Side-chain recognition between a minibinder and a YCII-related domain

An arginine on a helix of the target offered a binder two kinds of contact: a charged tip that could donate hydrogen bonds, and a long hydrocarbon stem on which nonpolar groups could rest. Alanines, a leucine, a tryptophan and several glutamates lay nearby. The target was a YCII-related domain-containing protein from Actinomycetes, and its partner was a minibinder of 90 residues.

Target sequence: MTRYLISFDDGAMDHIPDGDWPAVGEAAHAVTREAIAAGVWVFGGGLERQRASIVATDGTVTDGPFPETKEVVGGFCVVDVPTREEALAWAARTAAACRCAQHVRELMADPETDELLRRAATSTTKES

Starting binder sequence: SKRDVDILGIVLLDGKIILVVKNEKTGEYEPHELDFEEVRRVLEKGNRKSLEFVRIQIEFAISDYKKQGDKEGLKKMERLLKIIKEVLAQ

Predicted starting complex, target first:
């Protein structure tokens, strides 16, 4: 099992007519329901365009994105699947629903974080 | 009746055609690298909802390959579109 980030660029959905947005939302939620029913959907959502912040290493907060930024994520989901081909198939359904291309990137394995999440979700005691 | 196979999607990867199909025994989706005739045989068993998604995927990919100028991908997707349209017409 490997986790994949499925995402699209901010602005990629700007061609969608205002009257079509309810249908796009319904189609996107239908894909999400199917992925949940298949047991592969981890989390995701659309990102608000209007307000981004940059937090520097000294804790300073400024408005983002950086002026030179070319690609800004507009929305994403993460799926946990046994093969890259399955991730690409979920991305294809997402692309059809959202009417824009989807980027697919593999998440790095992180066994330490996975163990932390497992402990938080389960009891460490016997009988439990 | 015989059209009950759940097909998640079709993937063109490095010139290869991969169909992602639900295994009825395990309930899990599995990738299959197939030639055009094998794709036809699987699509002929596909449920209508699956086939409509695959057709939409192919049409979207055709538009995208035209924009990119990818003639090899375009040829393959146009051939797949003919196959899926023939299957849907049956």
């Amino acid at each position: 099992m490997t986790r994949y980030l499925i995402s699209f660029d901010d602005g990629a959905m700007d061609h969608i007519p205002d009257g079509d947005w309810p249908a796009v939302g319904e189609a996107a939620h239908a894909v999400t329901r199917e992925a949940i029913a298949a047991g592969v959907w981890v989390f995701g959502g659309g990102l608000e365009r209007q307000r981004a912040s940059i937090v520097a290493t000294d804790g300073t907060v400024t408005d983002g994105p950086f002026p030179e930024t070319k690609e800004v994520v507009g929305g994403f989901c993460v799926v946990d699947v046994p093969t890259r081909e399955e991730a690409l198939a979920w991305a294809a359904r997402t692309a059809a629903a959202c009417r824009c291309a989807q980027h697919v990137r593999e998440l790095m394995a992180d066994p330490e974080t996975d163990e932390l999440l497992r402990r938080a979700a389960t009891s460490t005691t016997k009988e439990s | 009746s015989k059209r009950d196979v759940d097909i998640l999607g079709i993937v063109l990867l490095d010139g290869k055609i991969i169909l992602v199909v639900k295994n009825e025994k395990t309930g899990e989706y599995e990738p299959h690298e197939l030639d055009f005739e094998e794709v036809r045989r699987v699509l002929e068993k596909g449920n209508r909802k699956s086939l409509e998604f695959v057709r939409i995927q192919i049409e979207f990919a055709i538009s995208d390959y035209k924009k990119q100028g990818d003639k090899e991908g375009l040829k393959k997707m146009e051939r797949l579109l003919k196959i899926i349209k023939e299957v849907l017409a049956q």

All structures and all effects of sequence changes described here came from computer prediction, and none was measured.

The first step made the substitution I7Q in a binder loop, where the backbone of I7 formed a hydrogen bond with that arginine, target R93. The variant was predicted to bind far less strongly than the starting design, and it had no reliable position on the target. Glutamine has the same backbone groups, so the isoleucine side chain may have helped to hold the loop in shape.

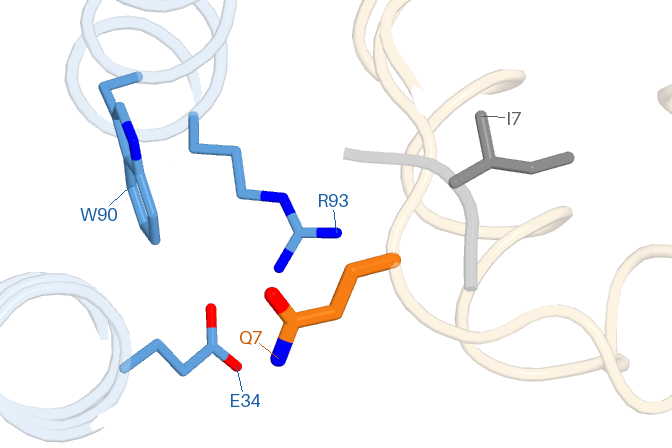
I7Q laid onto the earlier design's pose, with the old side chain gray, the new one orange, and target E34, W90 and R93 blue. Dashes in these pictures mark polar contacts in a single prediction; the text follows the consensus of the predictions, so the two can differ.

In the binder's second helix, F53I replaced a ring that rested against target R93. According to the model, the substitution likely had no effect on binding, and it was not kept. Isoleucine also lay against R93, suggesting that this contact did not require an aromatic ring.

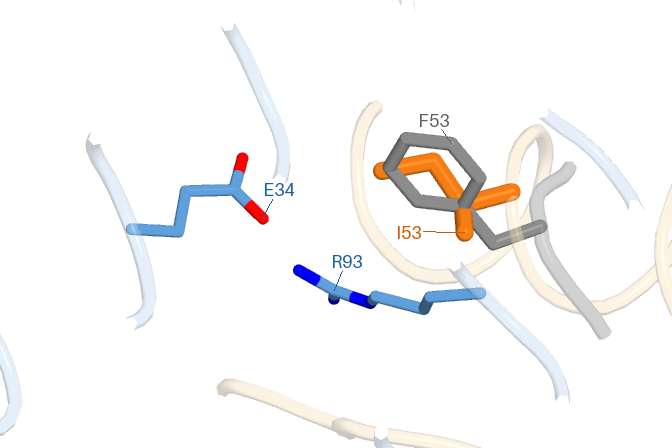
F53I with target E34 and R93.

P31V altered the binder's third strand, where proline met target T83 and E85. Predicted affinity fell sharply relative to the starting design, and the arrangement of the complex became uncertain. Proline's compact ring restrains the backbone, and valine may have reproduced neither that restraint nor the fit.

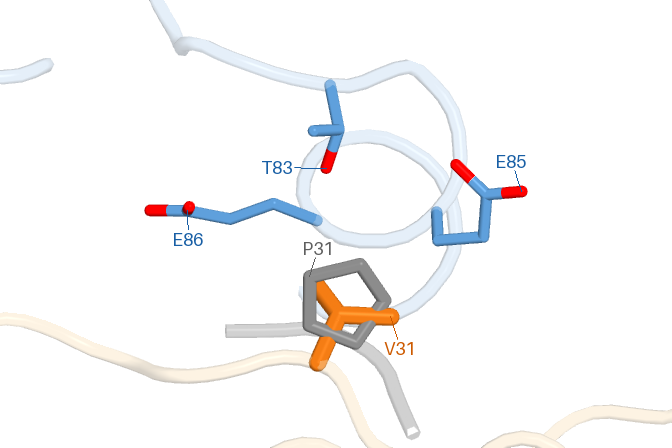
P31V with target T83, E85 and E86.

On the binder's first strand, V11Y replaced a valine that touched target L88. Modeling suggested much looser binding than that of the starting design, which remained the best design so far. No dependable binding geometry emerged, perhaps because tyrosine was too large for the space beside L88.

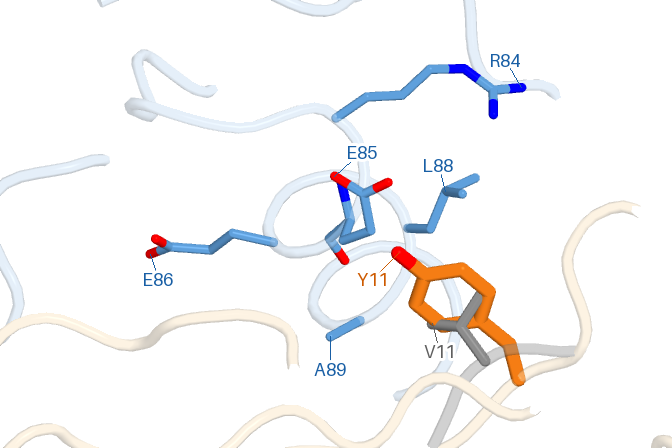
V11Y laid onto the earlier design's pose, near target E85, L88 and A89.

E28R reversed the charge of a residue on the binder's third strand that had no stable contact with the target. Computed binding was stronger than that of the starting design, and the substitution was carried forward. The arginine only grazed target M1. Exchanging a negative charge for a positive one may have suited a site rich in glutamates, even without a salt bridge.

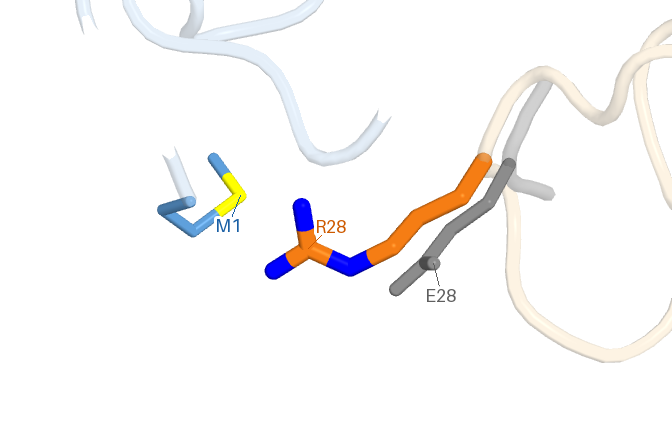
E28R with target M1.

D64E lengthened an acidic side chain in the binder's second helix, also without a lasting target contact. The variant was predicted to bind more strongly than the best design so far, and E28R+D64E became the reference. The glutamate did not engage the target either, so the contacts left the gain unexplained.

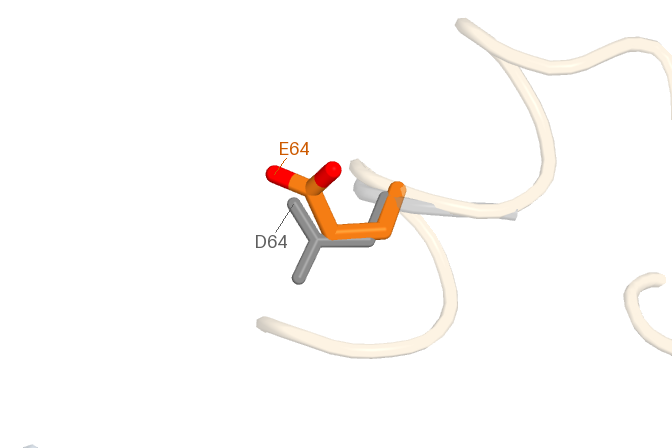
D64E with the old binder laid onto the new pose and no target residue near enough to draw.

L8I changed a first-strand binder residue that lay against target A89, W90 and R93 and formed a backbone hydrogen bond to R93. The model indicated that binding was likely much diminished. Isoleucine retained the hydrogen bond and the contacts with W90 and R93 but lost A89, while binder L13 reached target E85 and binder Y29 reached target A38. Isoleucine is the same size as leucine but branches nearer the backbone, which pointed to shape as the cause.

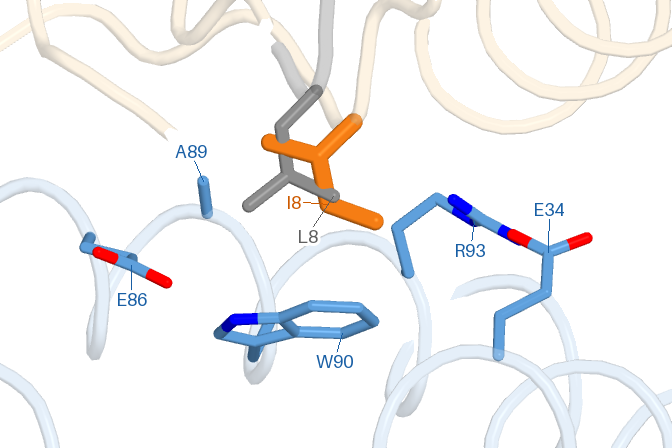
L8I with target A89, W90 and R93.

R28N put a short, neutral amide in place of the binder arginine that brushed target M1. Predicted affinity decreased relative to the best design so far. Asparagine made no consistent target contact, although binder L13 came against target E85. The loss of positive charge, of reach, or of both was a plausible reason.

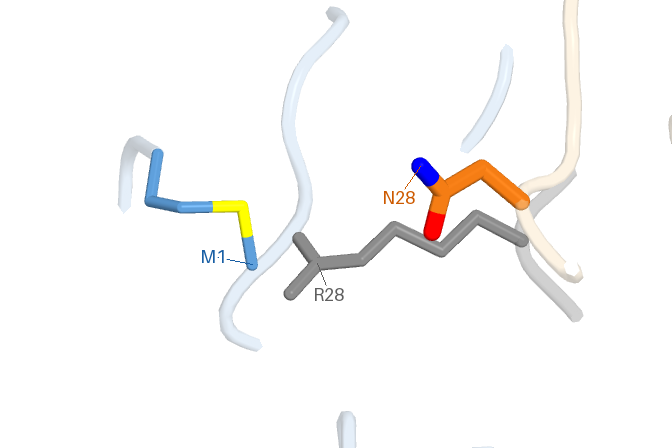
R28N with target M1.

L8Q placed an amide where the binder's leucine met target A89, W90 and R93. The modeling suggested greatly loosened binding and gave no trustworthy placement of the binder. Burying an amide strips it of water, a cost that this largely nonpolar patch probably could not repay.

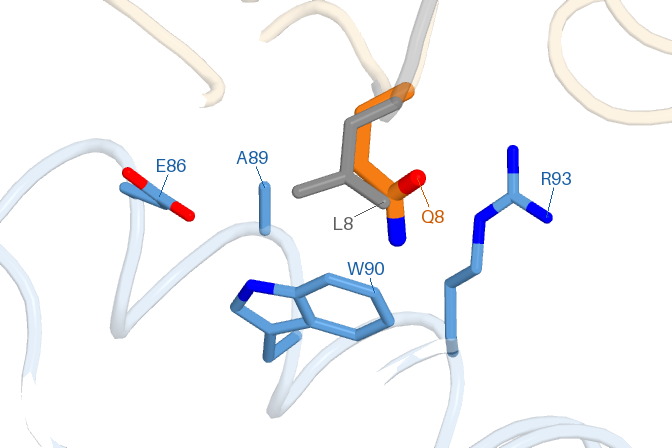
L8Q laid onto the earlier design's pose, near target A89, W90 and R93.

L8Y exchanged the same leucine, seated on target A89, W90 and R93, for an aromatic residue. Computed binding was far weaker than that of the best design so far, again without a well-defined complex. The ring was probably too bulky. Taken together, the three substitutions suggested that this patch selected for shape and size as well as nonpolar character.

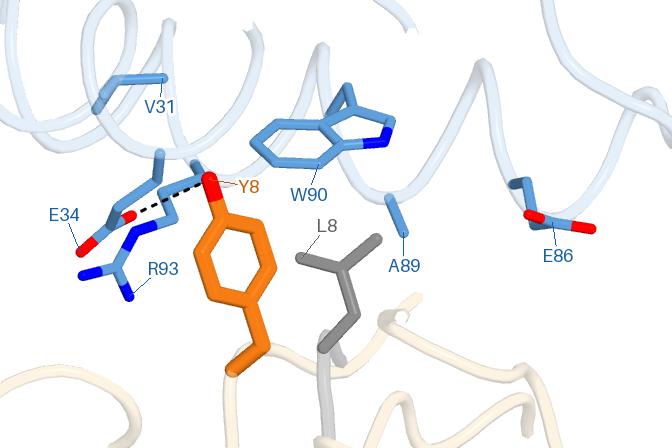
L8Y with target E86, A89, W90 and R93.

R28W introduced an indole ring where the binder's arginine lightly touched target M1. The variant was predicted to bind far less strongly than the best design so far. Tryptophan settled against target M1 and P82, and binder L8 gained a contact with target E86, but binder Y29 lost its contact with target W90. The added packing apparently could not make up for the missing charge and the disturbed neighbor.

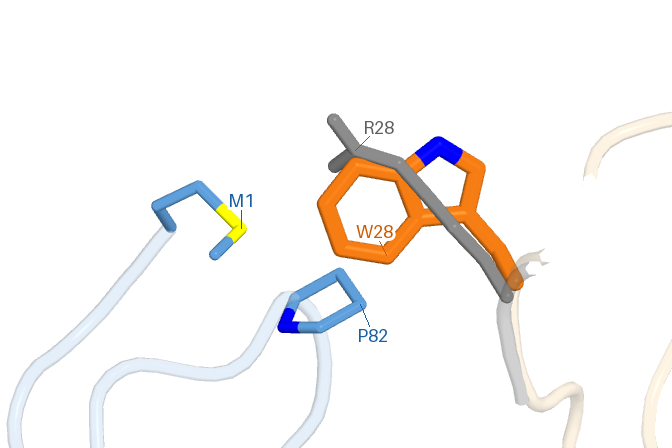
R28W with target M1 and P82.

K49I replaced a lysine in the binder's second helix that had formed a salt bridge with target E34 at the start and by now only skimmed it. According to the model, binding likely diminished greatly. Isoleucine had no lasting contact with the target. Lysine may have supplied a useful charge near E34, though so faint a contact hardly explained so large a loss.

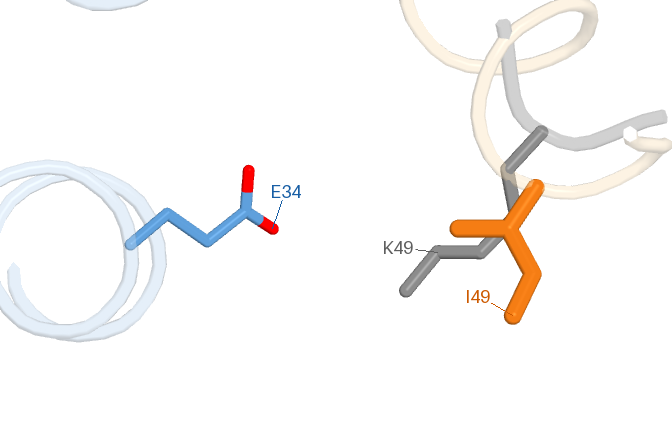
K49I with target E34.

On the binder's second strand, V20H replaced a valine nestled against target E85, E86 and A89. Predicted affinity dropped steeply, leaving E28R+D64E as the best design so far. The variant could not be placed with any certainty. The larger, polar imidazole probably did not fit where the strand ran close to the target helix.

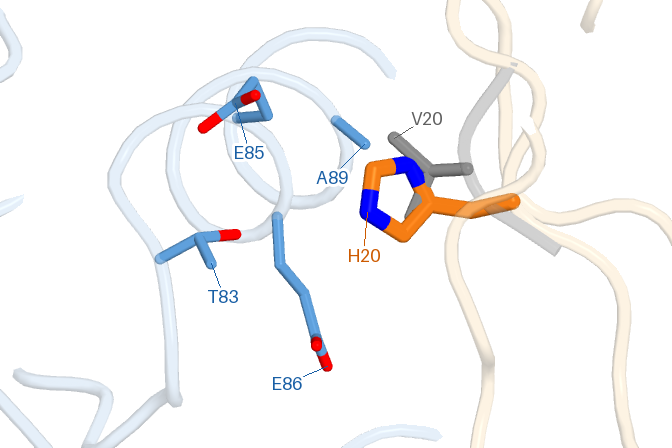
V20H with target T83, E85, E86 and A89.

F53S put a small hydroxyl-bearing side chain in place of the binder phenylalanine, which now lay on target A92 and R93. The modeled complex suggested tighter binding than that of the best design so far, and the substitution was kept. Serine formed a hydrogen bond to R93, while binder L13 gained a contact with target E85 and binder Q57 with R93. Either the hydrogen bond or a closer approach after removal of the ring could have been responsible.

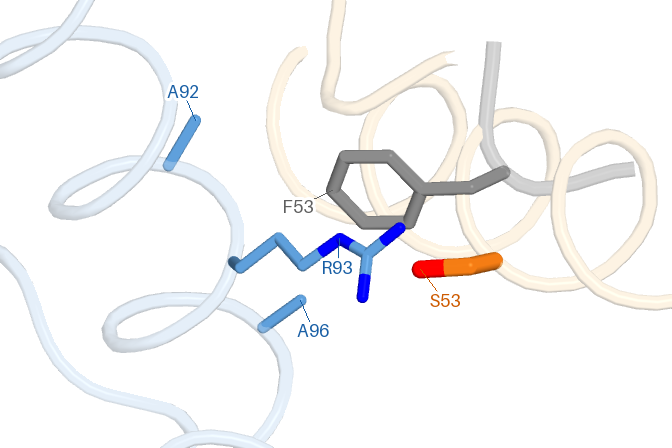
F53S with target A92, R93 and A96.

L13A shortened a leucine on the binder's first strand that now touched target E85 and L88. Computed binding was weaker than that of the best design so far, so leucine stayed. Alanine no longer held any contact with the target, which implied that the longer side chain had provided useful nonpolar cover.

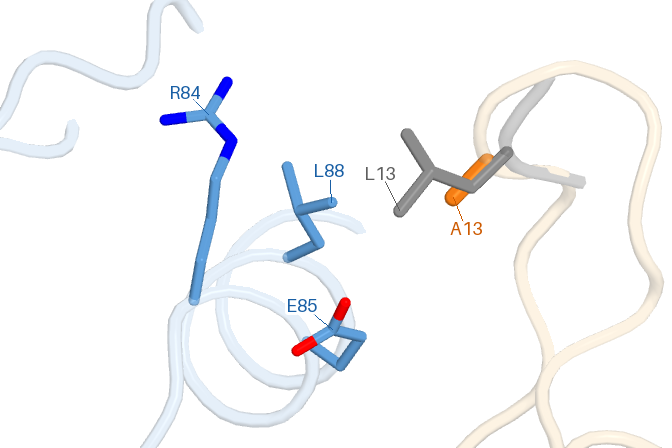
L13A with target R84, E85 and L88.

Q57R changed a glutamine in the binder's second helix that leaned on target A92 and R93. The variant was predicted to bind far less strongly than the best design so far, and its position on the target was unresolved. A longer, positive side chain may have crowded R93 or been repelled by it.

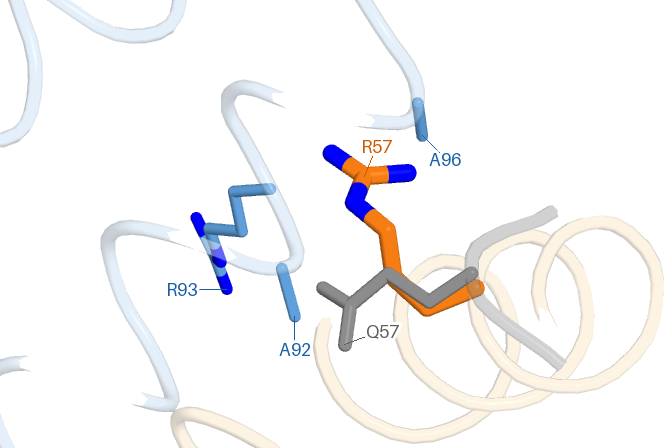
Q57R with target A92, R93 and A96.

G73A added a methyl group in the binder's third helix, at a position with no regular target contact. The model indicated that binding was likely unaffected, and glycine was retained. Alanine also stayed clear of the target. It generally stabilizes helices better than glycine does, but any such benefit did not show in the predicted binding.

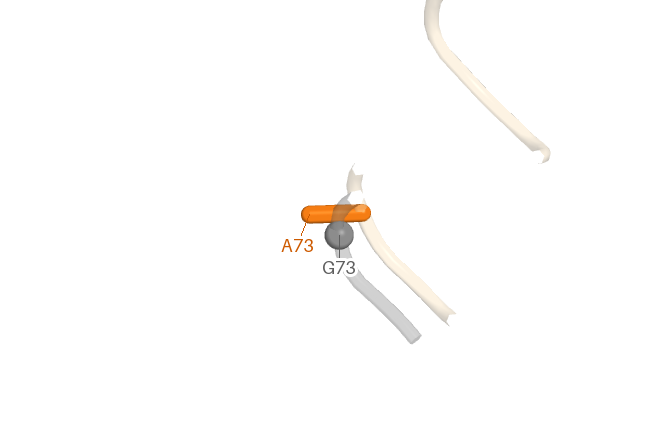
G73A with no target residue near enough to draw.

S53A removed the binder hydroxyl at the position that was hydrogen-bonded to target R93. Predicted affinity increased over the best design so far, and the substitution was adopted. Alanine made only glancing contact with R93, binder Q57 drew away from R93, and a salt bridge between binder K49 and target E34 was lost. These losses did not explain the gain, but they showed that serine's hydrogen bond was dispensable in the model. Since isoleucine had merely matched phenylalanine, small size was the likeliest advantage of both serine and alanine.

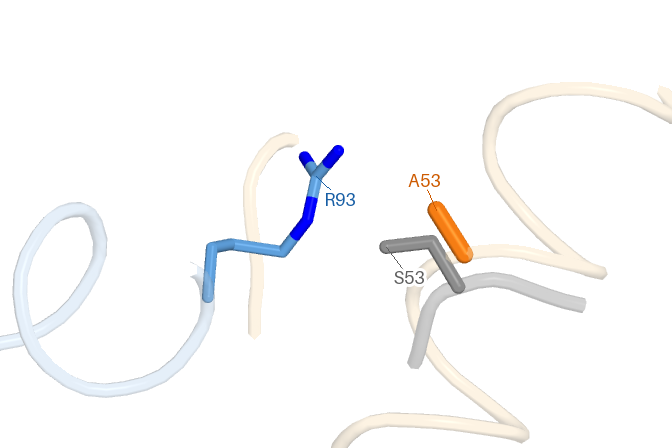
S53A with target R93.

V11I added one carbon to the binder valine that touched target L88. The modeled complex suggested essentially unchanged binding, and valine was kept. Isoleucine contacted both E85 and L88 of the target, while binder V20 lost its contact with target E86, so the two changes may have offset each other.

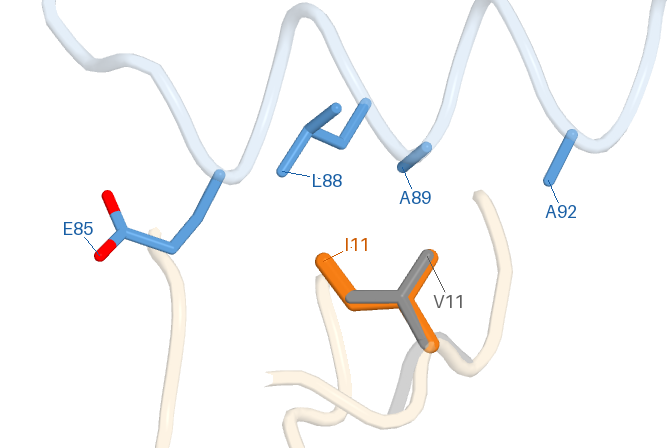
V11I with target E85, L88, A89 and A92.

The best design overall was E28R+F53A+D64E. It was predicted to bind far more strongly than the starting design, and its interface was modeled with confidence.

Final binder sequence: SKRDVDILGIVLLDGKIILVVKNEKTGRYEPHELDFEEVRRVLEKGNRKSLEAVRIQIEFAISEYKKQGDKEGLKKMERLLKIIKEVLAQ

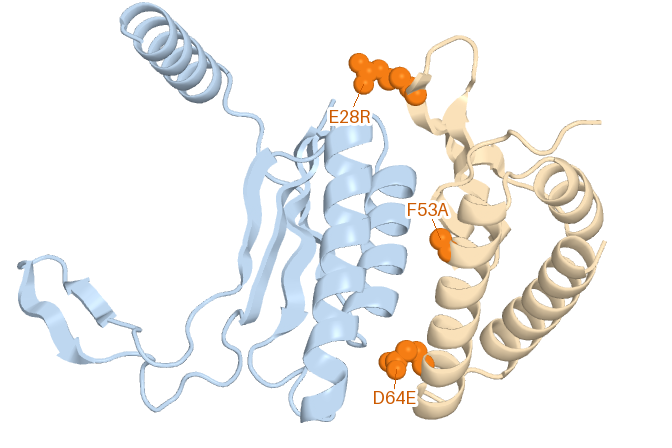
The whole final complex, with the target pale blue, the binder pale orange and the side chains that differ from the start shown as orange spheres.

For this target, the predictions favored closely fitted, largely nonpolar side chains presented by the binder's strands to the helix bearing R93. Binder position 8 called for leucine, which covered target A89 and W90 while its backbone bonded to R93. Valine or isoleucine at binder position 11 and leucine at 13 suited target L88, valine at 20 suited target E86 and A89, and proline at 31 suited target T83 and E85. Binder Q57 rested on target A92. The interface also included three binder residues that were never varied: I18 on target E85, Y29 on target E86 and W90, and F60 on target A95, A96, R99 and C100.

Around this core, the predictions favored a small residue at binder position 53, alanine most of all, together with arginine at 28, isoleucine at 7, lysine at 49 and, for no evident reason, glutamate at 64. They disfavored altered branching, an amide or a ring at position 8, tyrosine at 11, histidine at 20, a shortened side chain at 13, tryptophan or asparagine at 28, and arginine at 57 beside the target's own arginine. Adding contacts did not by itself improve predicted binding, which appeared to depend more on matching size, shape and charge at each position.